# A nanobody against a Panagrellus redivivus nuclear receptor domain

Our target comes from a nuclear receptor domain-containing protein of Panagrellus redivivus: MNKDTRTRCQKCRFQKCLDAGMKPELVHPKKSKKAGKENEPDQETLRLCHQLTKMISTAFNASFGNVVDEIKKGDTPALLDADFDELKRMATKFVSKFVEVGEEEREKLVDSSLRAFLAVIGAYVISQRDELATAHVFNQDPMTVADMNEVKDMLDFEHMTADTLAIVAAMTFTISTPKISTEAREAITKLHERFTTSYSFMSNDVQNSSGMPAIYSFANSMRKFY

Our starting binder is this nanobody: QVQLVESGGGLVQAGGTLKLSCAASGSLSDMFFVAWYRQAPGKQRELVASIVLDDIAYYADSVKGRFTISKDNAENTLYLRMNSLKPEDTAVYYCKARIGEWDPSDDYWGQGTQVTVSS

Here is the predicted structure of the unmutated complex.
């Protein structure tokens, strides 16, 4: 008798809802009677994470194109030809869609984290097509190919969906910096928590020893150069 | 399409209190971002306070501790309670909402309500 291979993974259900355009709160999760119920998200958390993921994916595609789809089709994403000033303008528009802490505060977040954002994008790109490591955008100060290769091993970039890449890339802009006000840092910290939760619904972090803590450590190390 | 209508503005003496309301024609729980902005004569529109994802609030330094933003999803209304008003708070106050996808316009604005604080 064949075993039933139906997925019971919360993360697989979440990604299927995103793929089908269904809201996760409308899908009944498997019942659990164990004391470990605190690990299951409530419906409000699922709604907020779904809302965030859809907004971030839409904003990412509007600013940079659908990088995952372009790479899968054998195309070269236009952002790979951007110079640093152009990339900064694109990233500023992207961040303005989900960070509303004042224009000056947003610019400080972009300035402090743009290198980490680019390294995340580059890690995905070279995981798919390593010949693209020579692209213009990756060969400008301060970014290096070595930085992208370091990041590439921190998550399962090879198998990322467009939604997951957008979330991971956006998270780099939610890492707090002392250069912004206390009120802005409080708001950014809460937003970062929402991104982390959304990512946890999409990832196989249990199987990746580096995980998001490594990305955060890398992003903070890049701030020394900026 | 979302329609936003502000109310509750008016003339008040310094130190006074006002509560602004913004009635939305769409569900506020479906909106990623809701905010109050203001524009004084001859100045650019500036962010006053915002709510992201129902509970991530931000306040501009000039209003922190005096103003409180809130939203009521059941009443489909965004609020701004303004205490200890100063003449510098005189402006037209605008409600803003942002819906993330399927709408060619991401940002919806109300028409504004005047707040005038006399010394």

The site is mostly helical. It includes the target's hydrophobic L48, L52, M55 and F98, a loop carrying E100 and V101, and a helix running from E183 to R194. Nanobody numbering is sequential along the chain. All structures and binding effects here are computed, and none has been tested experimentally.

Each variant is built on, and compared with, the best design so far, which we call the template.

## The CDR2 and CDR3 contacts

Relative to the starting template, I56A+E101K seems to strongly disfavor complex formation. The binder's I56, in CDR2, rests against the target's A187, K190 and L191, while its E101, in CDR3, only grazes K54 and T58. The variant has no reliable pose. Lost packing or a new positive charge near K54 could be responsible, and we keep neither replacement.

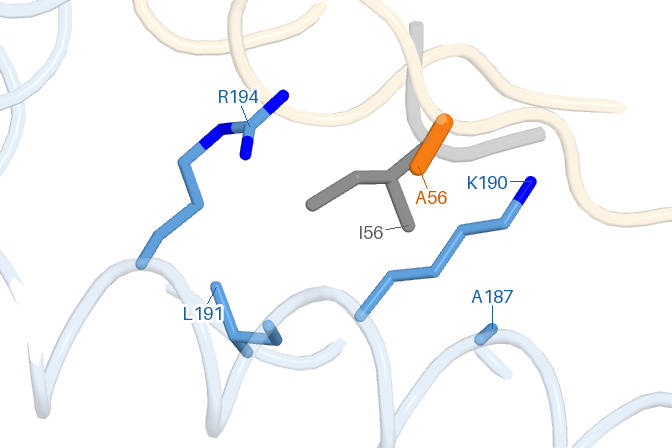
I56A laid onto the earlier pose near A187, K190, L191 and R194, with the old side chain gray, the new one orange and target residues blue. Throughout, dashed lines are the polar contacts of just the one model drawn; a bond that most other predictions lack is treated as absent in the text.

S105E, in CDR3, is a probable improvement. Serine makes no steady contact, whereas glutamate forms salt bridges with the target's K93 and K97. Offering an acid to these lysines plausibly explains the gain, and this becomes our template.

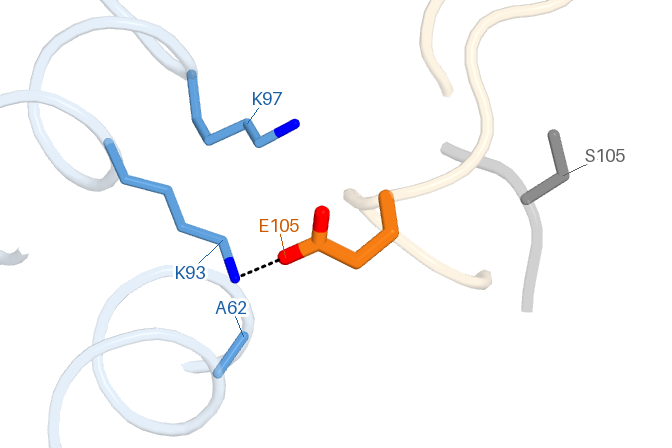
S105E near target A62, K93 and K97, with the old binder laid onto the new pose.

Once Y58F is made in CDR2, the binder is predicted to grip far more loosely. Tyrosine lies against the target's V101, E183 and A184 and hydrogen bonds to the V101 backbone. Phenylalanine lacks only the hydroxyl, yet yields no dependable pose, suggesting that this polar group helps anchor the ring. Tyrosine stays.

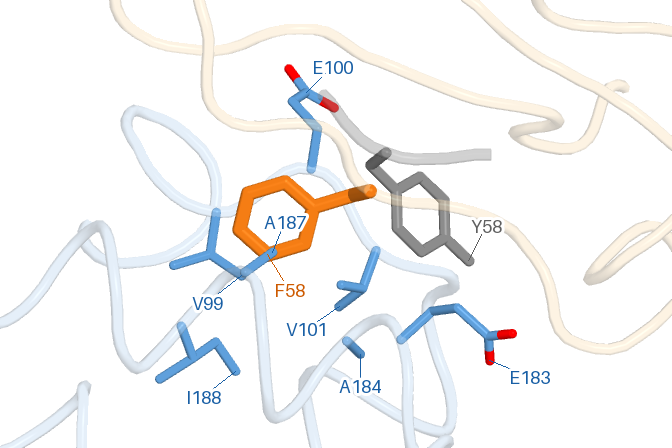
Y58F with target residues including V101, E183 and A184.

Following L53S+G100L, we expect much weaker binding. The binder's L53, in CDR2, nestles among the target's L48, Q51, L52 and R194, and its G100, in CDR3, brushes K54, M55 and T58. No convincing pose emerges. Serine may leave a gap, or the new leucine may crowd the helix, so we cannot assign blame. The template stands.

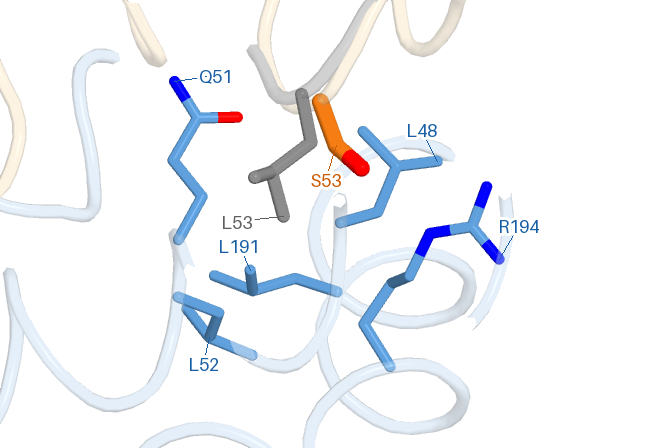
L53S laid onto the earlier pose near target L48, Q51, L52, L191 and R194.

## CDR1 and the neighboring CDR2 strands

The predicted consequence of F32H, in CDR1, is strengthened binding. Phenylalanine sits against the target's L52, M55 and F98, while the more polar histidine leans on Q51. Elsewhere, binder S50 meets target E100, and Y58 gains a hydrogen bond to target E105. But binder M31 and L53 lose contact with Q51, and D54 loses its salt bridge to R47. This mixed exchange does not clearly explain the gain. We carry H32 forward.

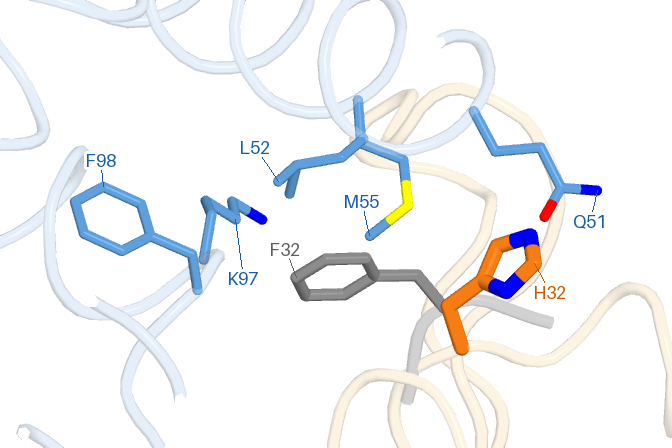
F32H with target Q51, L52, M55, K97 and F98.

After A57K+Y59T, both in CDR2, the interface is plausibly more stable. Before and after, these positions only skim the target's A187 and E183, respectively. The new contacts lie elsewhere: binder V52 settles against target E100, and R98 forms a salt bridge with it. The effect may be indirect, and both replacements join the template.

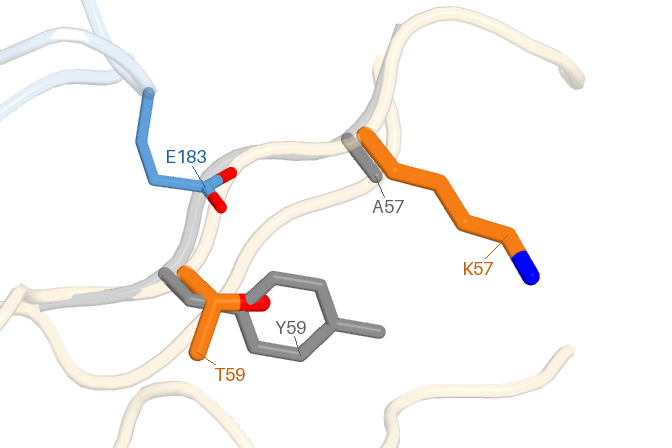
A57K+Y59T near target E183.

Against that template, I56T seems to strongly disfavor the complex, leaving no trustworthy pose. This time the binder's position 56 changes alone. Threonine is branched like isoleucine, but smaller and polar, so the target's A187, K190 and L191 probably need a larger hydrophobic partner. That would also fit the earlier alanine variant. We retain isoleucine.

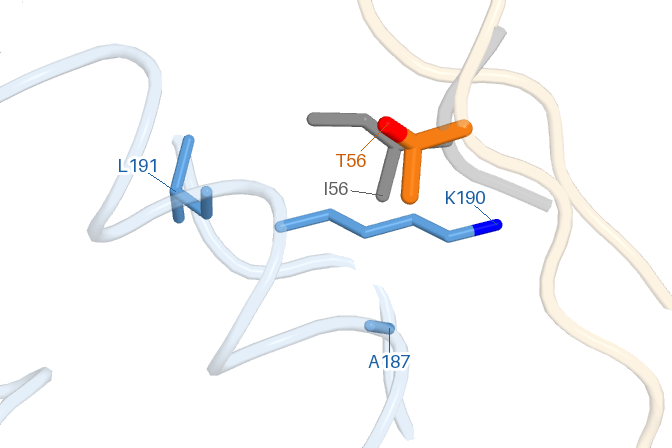
I56T laid onto the earlier pose near target A187, K190 and L191.

H32F+V52I is a likely improvement. Histidine, by now touching the target's R47, L48 and Q51, gives way to phenylalanine, which returns to L52, M55 and F98. Isoleucine adds target V99 to valine's contact with E100. The backbone of binder residues 29 to 31 gains hydrogen bonds to R47 and Q51, although F33 leaves M55 and F98, and L53 leaves R194. We adopt both replacements. Since histidine won earlier, the preference at 32 may depend on its surroundings.

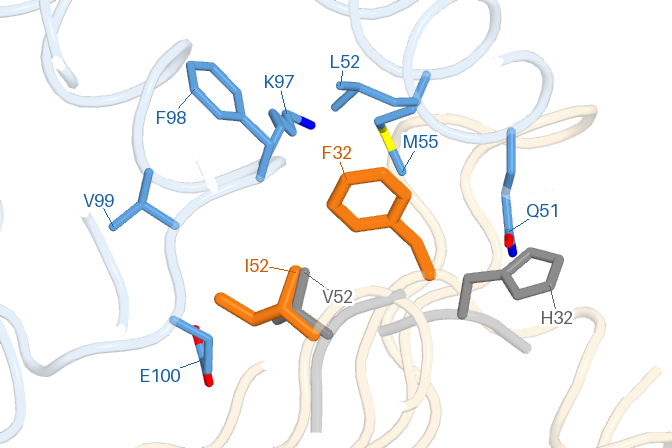
H32F+V52I with target residues including L52, M55, F98, V99 and E100.

With F33A+I52V, the binder should grip more tightly still. Both side chains shrink: CDR1 position 33 gives up its packing against target E100, and position 52 now scarcely reaches F98 and E100. Binder Y37 also loses packing there. In exchange, binder R98 forms a salt bridge with E100, K64 forms one with E183, and Y58 hydrogen bonds to target E105. Less bulk may let these polar partners settle into place. This is our new template.

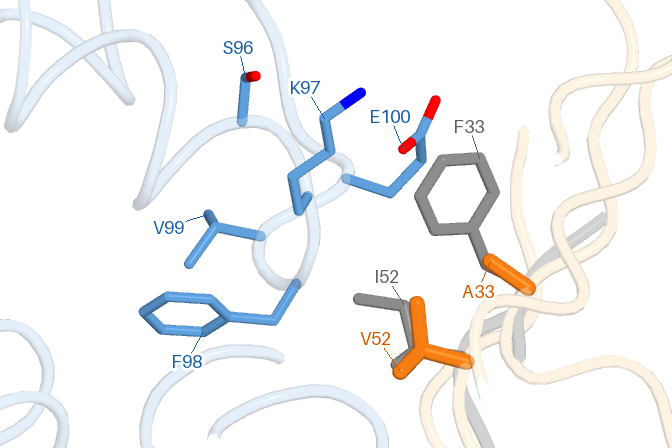
F33A+I52V beside the target stretch from S96 to E100.

## Along the helix bearing Q51

Following M31F+D103A, the binder is predicted to bind about as tightly as the template. CDR1 position 31 hydrogen bonds to target Q51 through its backbone, which either side chain allows. CDR3 position 103 has no lasting contact in either form. Binder D106 gains a salt bridge to K97, while P104 loses its hold on T58 and K97. We keep the template.

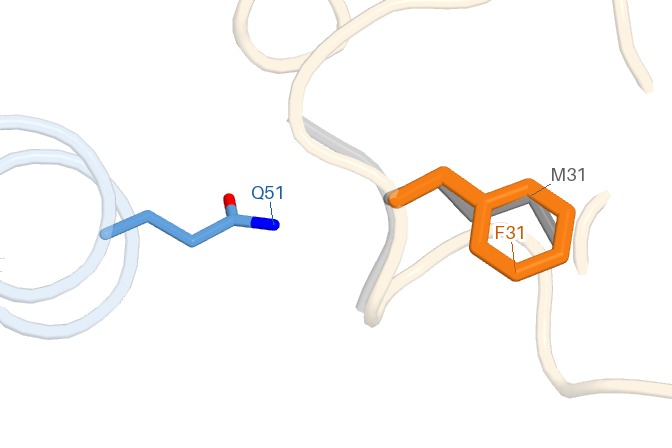
M31F beside target Q51.

The expected consequence of F32W is weakened binding. The larger ring keeps the target's M55 and F98, trades L52 for the target's own I56 and K97, and hydrogen bonds to the K97 backbone. However, binder residues 29 to 31 lose their backbone bonds to R47 and Q51. Tryptophan may displace the loop, so we stay with phenylalanine.

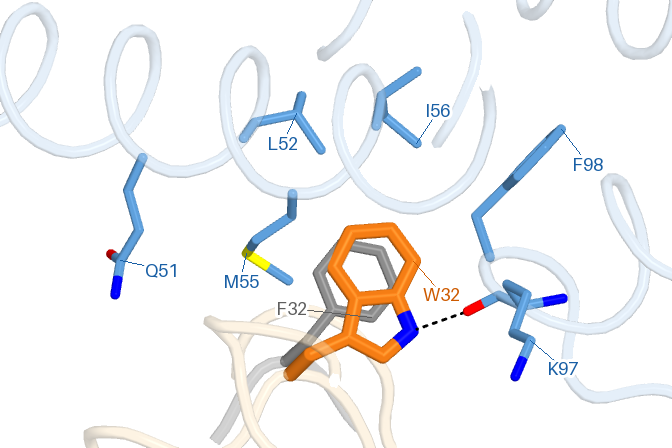
F32W among target Q51, L52, M55, I56, K97 and F98.

After F32G+D54H, the modeled interface is far less stable. Glycine abandons L52 and F98 and hardly reaches M55, which binder L53 now contacts. In CDR2, histidine avoids aspartate's like-charge approach to target E44, keeps L48 and hydrogen bonds to Q51, but forfeits the R47 salt bridge. The CDR1 backbone bonds disappear again. Either replacement could be costly, and neither is kept.

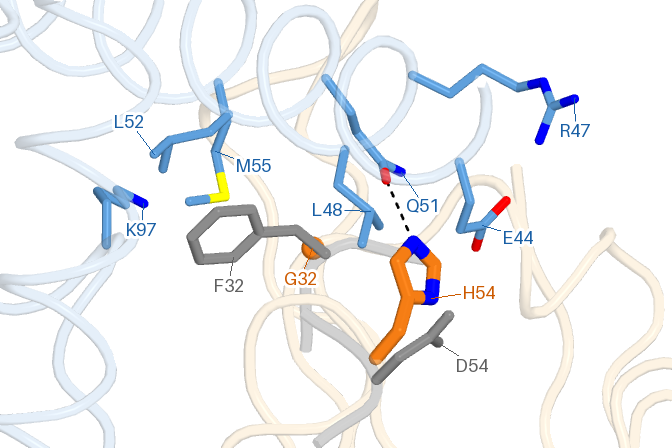
F32G+D54H with target residues including E44, R47, Q51, L52 and M55.

## CDR2 between L48 and R194

Compared with the template, L53V seems to disfavor complex formation. Leucine spans the target's L48, Q51 and L52, whereas valine reaches only L48. The binder's M31 bond to Q51 and D54 bridge to R47 also go. Reach appears to matter, consistent with the earlier serine variant, and leucine remains.

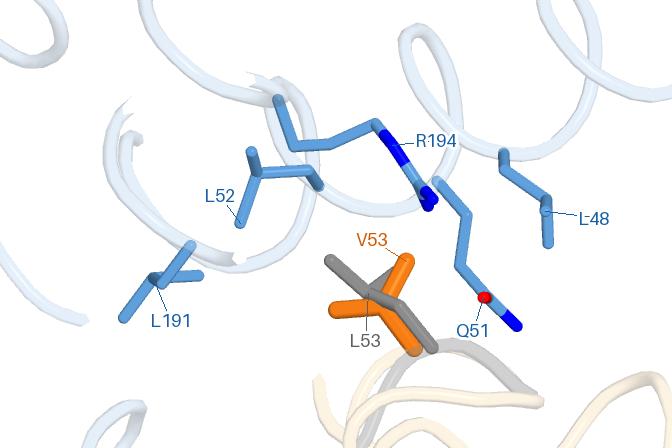
L53V near target L48, Q51, L52, L191 and R194.

D55E is probably a wash. Either acid forms a salt bridge with target R194, suggesting that the extra length is tolerated. Binder P104 gains packing against K97, while K64 loses its bridge to E183. The template is unchanged.

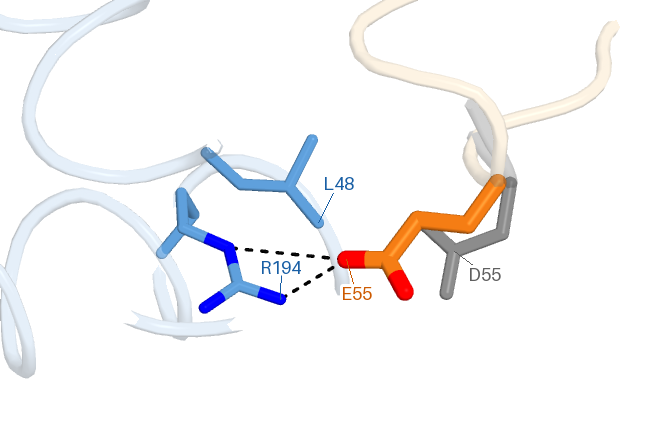
D55E near target L48 and R194.

## What this target wants

Our best design carries F33A+A57K+Y59T+S105E and is predicted to bind far better than the start: QVQLVESGGGLVQAGGTLKLSCAASGSLSDMFAVAWYRQAPGKQRELVASIVLDDIKYTADSVKGRFTISKDNAENTLYLRMNSLKPEDTAVYYCKARIGEWDPEDDYWGQGTQVTVSS

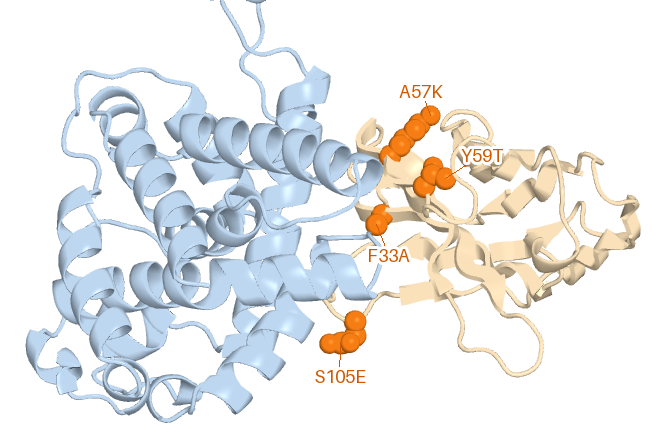
The final complex, with the target pale blue, the binder pale orange and side chains that differ from the start as orange spheres.

The predictions favor a hydrophobic center on the binder: leucine at 53 against L48 and L52, isoleucine at 56 against A187 and L191, and tyrosine, with its hydroxyl, at 58 beside V101. Position 32 suits a moderately sized ring, here phenylalanine against L52, M55 and F98, although histidine is favored in an earlier background.

Around that center, they favor complementary charges: glutamate at 105 for K97, either acid at 55 for R194, and, less certainly, aspartate at 54 for R47. Binder K96 and R98 pair with target E100, where smaller neighbors at 33 and 52 are favored together.

The models argue against shrinking 53 or 56, removing the hydroxyl at 58, or placing tryptophan at 32. Glycine at 32 is also suspect, though it is never tried alone.